# Shaping a minibinder against a bacterial glyoxalase-family protein

The surface this binder covers is built mostly from beta strands. It offers a hydrophobic floor, a charged rim, an exposed strand edge and a neighbouring loop with two aromatic rings. It belongs to a bacterial glyoxalase/fosfomycin resistance/dioxygenase domain-containing protein.

Target sequence: MIKKLTPVLVVEAIESILPLWDALGFQRTAEVPHGDRLGFVILQSGAAELMYQTFDSVRADEPRVGQTFGRAGLFIEVDDLEMIAKRVPKGIEVVVERRKTFYGATEMILRDAAGNTVVLAEMEK

Starting binder, 84 residues: MLSYEKVEKRIIKLLKSFGISGISVELLDDKGEKYEFLFRSEDGIRFKLIVNKYTLSIKLKADKFFWSLSLFKDRIVEVLREKD

Backbone model:
Amino acid sequence: MIKKLTPVLVVEAIESILPLWDALGFQRTAEVPHGDRLGFVILQSGAAELMYQTFDSVRADEPRVGQTFGRAGLFIEVDDLEMIAKRVPKGIEVVVERRKTFYGATEMILRDAAGNTVVLAEMEK
Amino acid sequence: MLSYEKVEKRIIKLLKSFGISGISVELLDDKGEKYEFLFRSEDGIRFKLIVNKYTLSIKLKADKFFWSLSLFKDRIVEVLREKD
């Protein structure tokens, strides 16, 4: 079961896009620095959510992902990662099979047939 | 409005449910409409949490990146809004 889908937009500098989203009424609900700037931000207005990340932050996180991460990707919350993973067709590139986070989630990172990054994540119950 | 003690207790409980130990919390600011906390753990977890006292909306400032910070953020809001 898919619980949530969040766009991830990759940019050179996050600070440059913030005025648009401030004007649209979005709030920064999470952020992570990278060096002297923002490397990652979650923007939210009610149920609407999107993420911005810098190219530098993506490359520093996982080199295999950062080498080919385009300008956009998808973050998808699932309720049963193992079940969803069994449905992934053979031939789909699995960049990271399982990455356990400190905050109770496990991530799987795929590349679709067109080269786009898809992150699947399950939160501990 | 939650007291800062209740916020601390609920977040510590959440972190423990993930198997995180050695948790410490510091109330950095209680002025105005928001609390600001610094949470740390023995295994290196560190984040600031800003909580609106009345709406219970949050801002999470973490030093380690994961896309799934989105899920952690959601769970924090959920536990802060649980009824007693």

Every structure and outcome here is computed, and none comes from an experiment.

The binder lays its second helix across the floor and pairs its fourth strand with the target's edge at T29 and E31. Each design is made from the best one so far, the incumbent, and compared with it.

## The second helix and its approach

Binder L71, in the second helix, rests against target F75, E77, A121 and M123. Would L71->S be a step backward? No, the prediction is more like standing still, and the incumbent stays. Serine keeps the contact with M123 and hydrogen-bonds to E77, which may repay the lost packing.

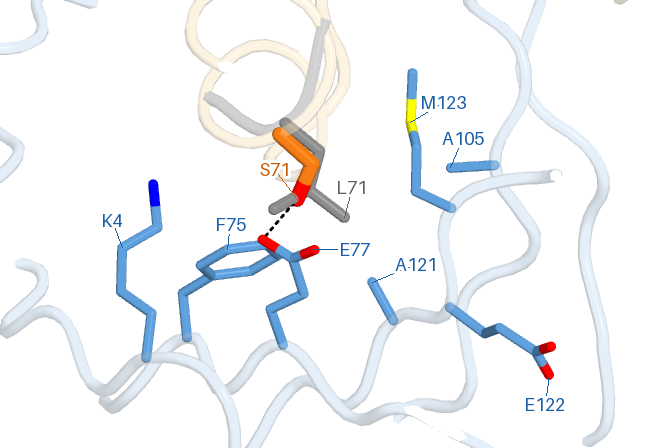
L71->S near target F75, E77, A121 and M123, with the old side chain gray, the new one orange and target residues blue. Each close-up shows one of several predicted models, with close polar atoms joined by dashes; the text follows the consensus of the predictions, so the two can differ.

Binder A62, in the loop after the fourth strand, shares a backbone hydrogen bond with target E31, while binder F66 in the helix lies against target R99, T101, Y103 and E107. Does A62->Y with F66->E raise binding? It doesn't; predicted binding falls sharply. No reliable placement of the binder emerges, so contacts cannot explain the loss or assign it to either substitution.

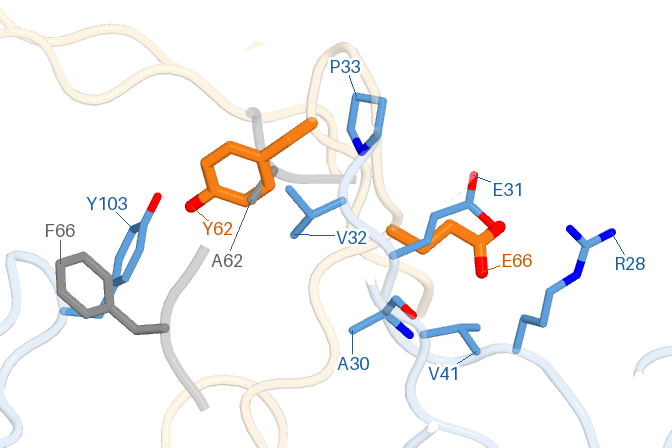
A62->Y and F66->E laid onto the incumbent's pose, near target E31, V32 and Y103.

Binder L69, in the helix, touches target Y103. With L69->R, would the binder hold on more firmly? No, far less firmly in the prediction. Arginine reaches target V32, and a backbone hydrogen bond forms with Y103. The likely cost is a charge placed in largely nonpolar surroundings.

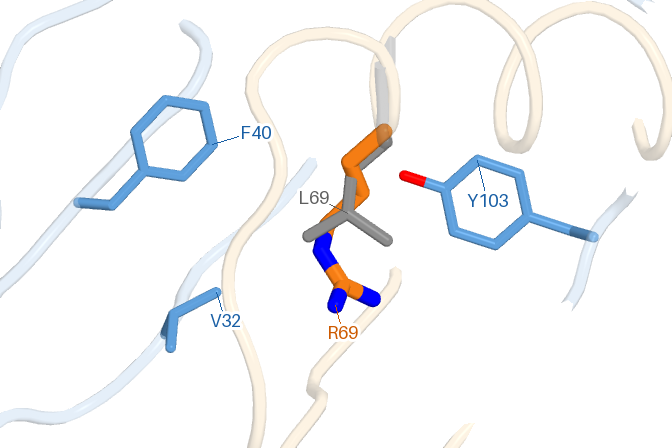
L69->R beside target V32, F40 and Y103.

Just before the helix, binder F65 contacts target F40, Q53 and D61. Would F65->A set the binder back? No, computed binding hardly moves. Alanine touches target V32 and F40, and binder W67 trades several partners on the floor. The large ring appears dispensable.

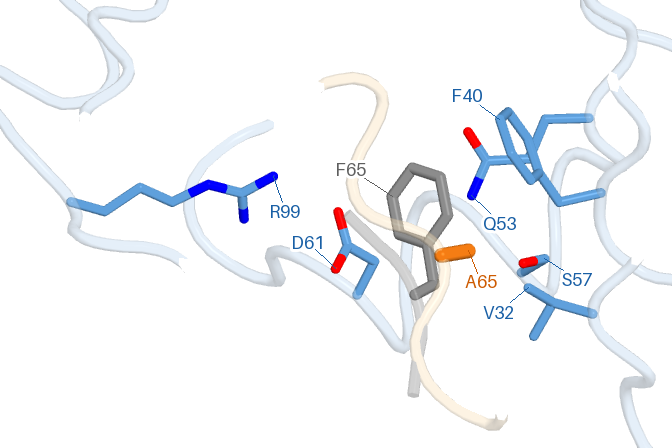
F65->A among target V32, F40, Q53 and D61.

## Around the target's aromatic loop

Binder F72, in the second helix, leans on target Y103. Does F72->E improve binding? It doesn't; it lowers predicted binding. Glutamate still reaches Y103, but a carboxylate is probably a poorer partner for that ring than phenylalanine. Binder F18 also loses touch with target G104.

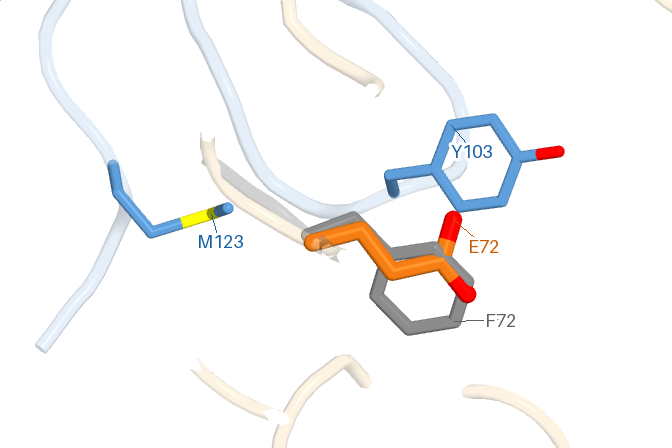
F72->E beside target Y103 and M123.

Binder F18, in the first helix, covers target Y103, G104, M123 and E124, and binder F65 still meets target F40, Q53 and D61. Would F18->W with F65->M give a firmer hold? No, the modelled hold is about the same. Both keep the old partners, and methionine adds target V32. These hydrophobic replacements seem to do much the same job as the originals.

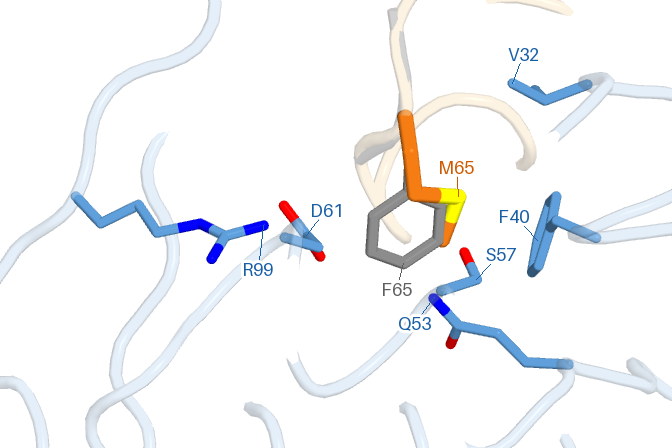
F65->M among target V32, F40, Q53 and D61.

Binder I20 sits in a loop and only grazes target F102. Is I20->V a step backward? No, predicted binding stays level. Valine grazes the same ring, so trimming one carbon probably removes little from the interface.

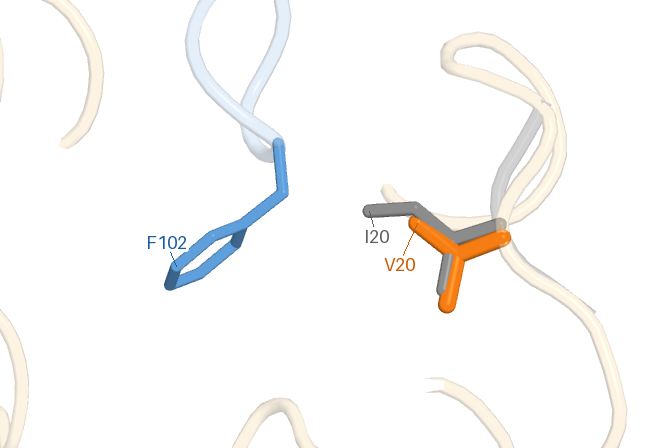
I20->V near target F102.

Binder A62 bonds to the backbone of target E31. Binder D74, in the second helix, forms a salt bridge with target K4 near the acidic E49 and E77. Does A62->M with D74->E raise binding? No, the prediction drops. Those contacts persist and methionine reaches target F102, but binder W67 exchanges its hydrogen bond to target Q53 for one to D61. The longer side chains may shift the helix, though neither can be blamed alone.

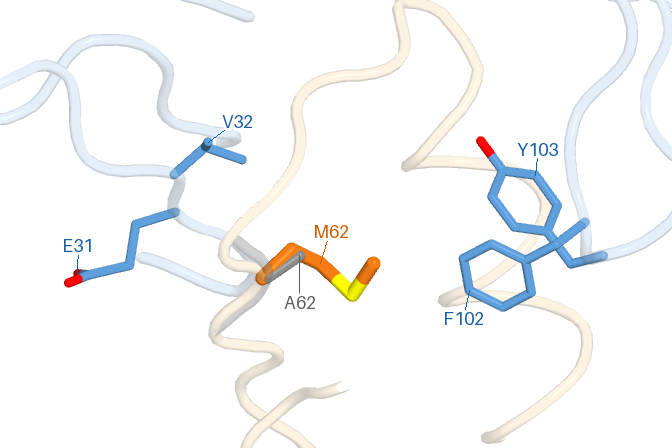
A62->M near target E31, V32, F102 and Y103.

The starting design is still the incumbent, with its F65 against target F40, Q53 and D61. Would F65->E make it hold more firmly? Yes, the predicted hold is firmer, and this design becomes the incumbent. Glutamate moves over to target T101, F102 and Y103, while binder F66 leaves target R99 and T101 for V32 and F40. Alanine and methionine at 65 both stay on that hydrophobic patch, so a polar residue may help by yielding it to F66.

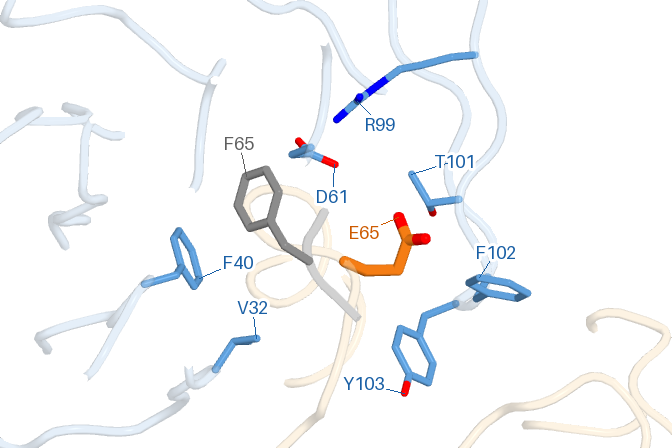
F65->E with target V32, F40, T101, F102 and Y103.

Binder I45, in the third strand, now touches target F102 and Y103, and binder E65 touches both of these and T101. Would I45->E with E65->S be a step backward? No, a predicted step forward, and both are carried on. Serine hydrogen-bonds to the backbone of F102 and Y103, E45 keeps contact with F102, and binder L15 and I20 settle against the same target loop. A closer fit around that loop may explain the gain, but the credit belongs to the pair.

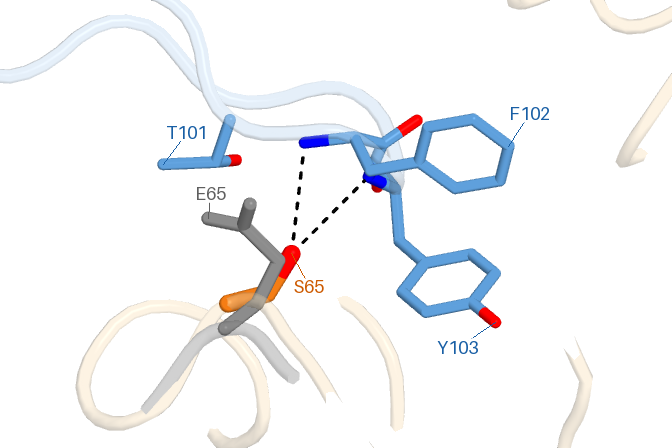
E65->S beside target T101, F102 and Y103.

## The strand edge and the charged rim

Binder K59, in the fourth strand, touches target R28 and T29. It forms a salt bridge with target E31 but lies near the positive charge of R28. Does K59->L raise binding? It does in the prediction, and L59 joins the incumbent. Leucine lies along target R28, T29, A30 and E31. Broader packing and relief from repulsion apparently outweigh the lost salt bridge.

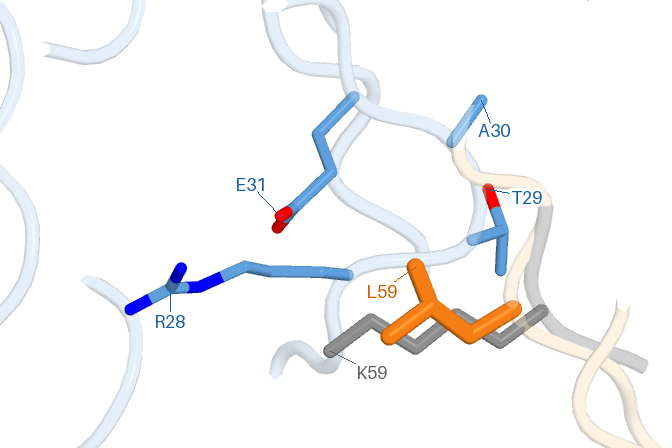
K59->L along target R28, T29, A30 and E31.

Binder S70, in the second helix, hydrogen-bonds to target K4 and E49. Would S70->R tighten the hold? No, the computed hold loosens. Arginine packs widely and forms salt bridges with target E49 and E77, but it brings positive charge close to K4, which loses its salt bridge to binder D74. Disturbing that network may cost more than the new contacts return.

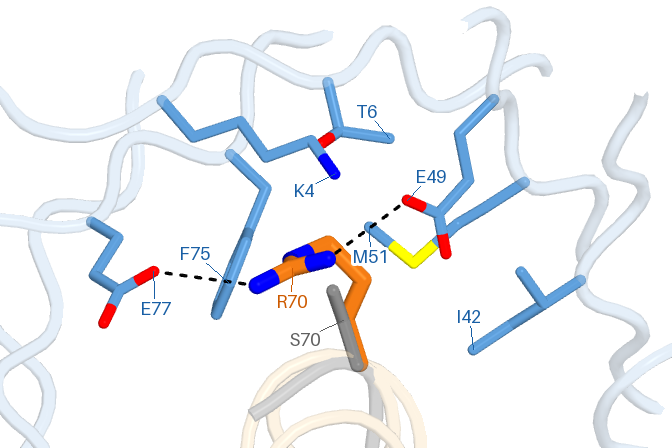
S70->R among target K4, E49, F75 and E77.

Binder A62 still makes its backbone bond to target E31. Would A62->L alone be a setback? Yes, predicted binding worsens. Leucine keeps the bond and reaches target F102, but binder L15 and F47 lose target Y103, and binder S65 shifts toward target F40 and S57. Extra bulk here probably upsets the fit around the aromatic loop.

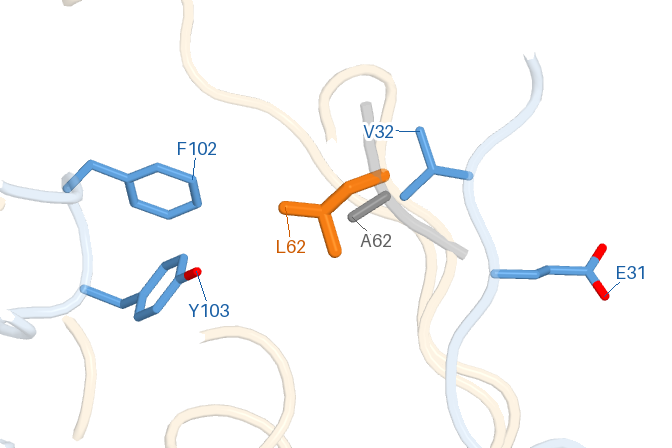
A62->L near target E31, V32, F102 and Y103.

Binder L60, in the fourth strand, pairs its backbone with target T29 and E31 and rests on A30. Does L60->P strengthen binding? It doesn't; modelled binding is far weaker. The A30 contact and E31 bond survive, but the bond to T29 is gone. Proline has no amide hydrogen to donate, which likely breaks the strand pairing there.

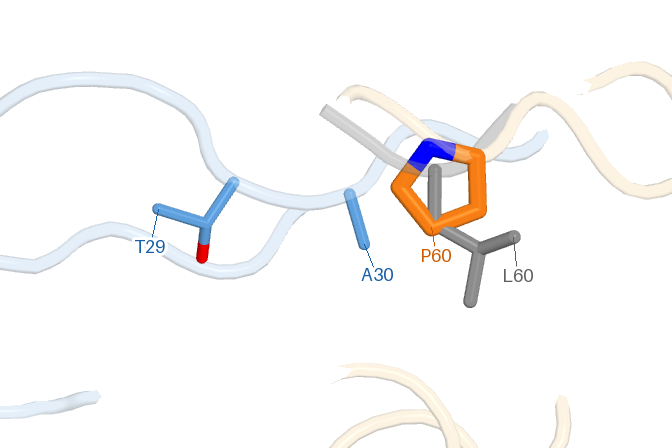
L60->P opposite target T29 and A30.

Binder L60 pairs with that same edge, while binder S68 in the helix hydrogen-bonds to target T101 and, through the backbone, E107. With L60->F and S68->H, would the binder hold more firmly? No, less firmly by prediction. Those bonds remain and both new rings reach target Y103, but binder K64 and S65 lose their contacts with target F102. Either ring, or both, may crowd the aromatic loop.

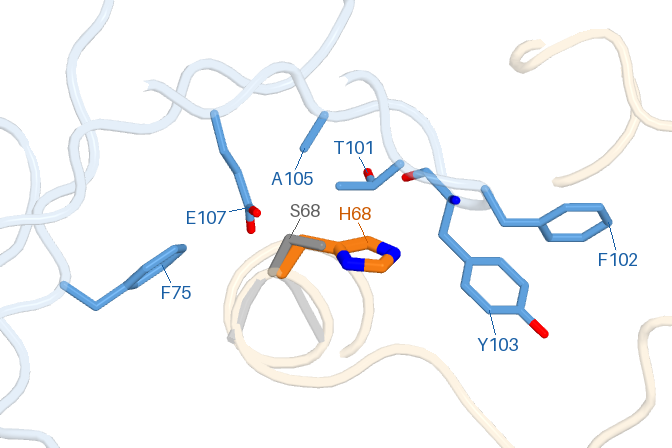
S68->H among target T101, Y103, A105 and E107.

Binder A62 bonds to target E31, and binder F72 rests on target Y103. Would A62->Y with F72->Y be a step backward? Yes, computed binding declines. Both tyrosines keep those contacts, yet binder F18, F47 and K64 each lose a partner on the aromatic loop. The resemblance to A62->L points toward bulk at 62, without clearing F72->Y.

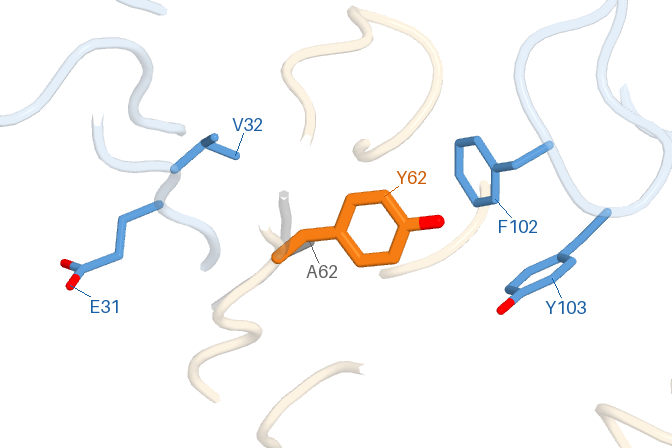
A62->Y near target E31, V32, F102 and Y103.

Binder L59 lies along the target strand from R28 to E31. Does L59->P raise binding? No, it lowers predicted binding greatly. Proline only brushes target R28 and T29. It gives up leucine's packing, and its constrained backbone probably suits the paired strand poorly.

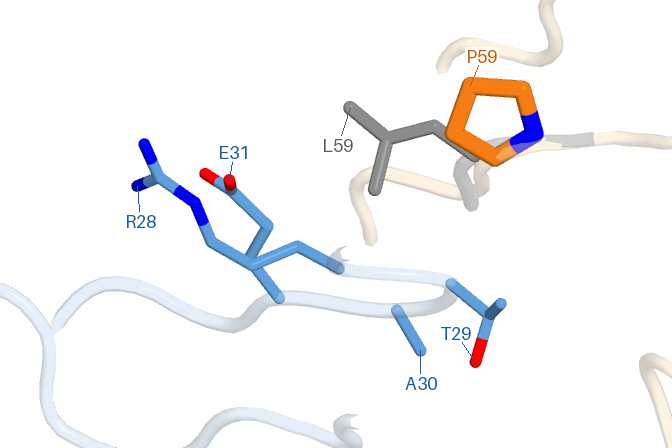
L59->P along target R28, T29, A30 and E31.

Binder D74 forms a salt bridge with target K4 but sits near the like charges of E49 and E77. Would D74->W give a firmer hold? No, the predicted hold is weaker. Tryptophan lies against target Q44 and E49 and hydrogen-bonds to the latter, while binder K73 loses target I42. The new contacts seem too little to make up for the disturbance to the rim, including the lost salt bridge.

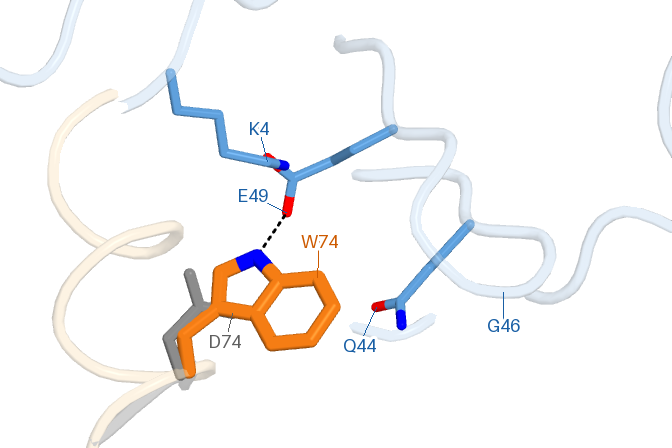
D74->W near target K4, Q44 and E49.

## The whole interface

The best design carries I45->E, K59->L and F65->S, the last reached by way of glutamate. Its predicted binding is far better than that of the starting design, and its interface is modelled with confidence.

Final sequence: MLSYEKVEKRIIKLLKSFGISGISVELLDDKGEKYEFLFRSEDGERFKLIVNKYTLSILLKADKSFWSLSLFKDRIVEVLREKD

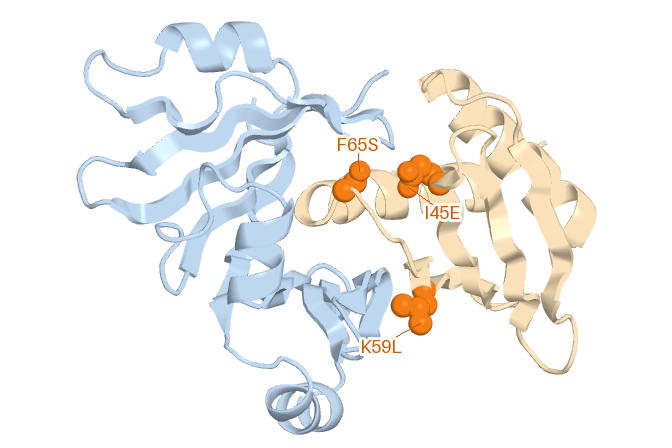
The final complex, with the target pale blue, the binder pale orange and side chains that differ from the start as orange spheres.

Along the strand edge, the predictions favor backbone pairing of binder positions 60 and 62 with target T29 and E31. They prefer leucine to lysine at 59 and a small alanine at 62, where every design with a larger residue fares worse.

Around target F102 and Y103, they favor hydrophobic side chains at binder 69 and 72, with L15, F18, I20 and F47 packed nearby. A polar residue suits binder 65, leaving F66 to cover target V32 and F40. Binder W67 spreads across the floor, though no substitution tests it, while position 71 tolerates serine.

At the rim, they favor a small hydrogen-bonding serine at binder 70 and an aspartate at 74 paired with target K4. They argue against proline at binder 59 or 60, arginine at 69, glutamate at 72, and bulk at 62, 70 or 74, even when that bulk adds contacts.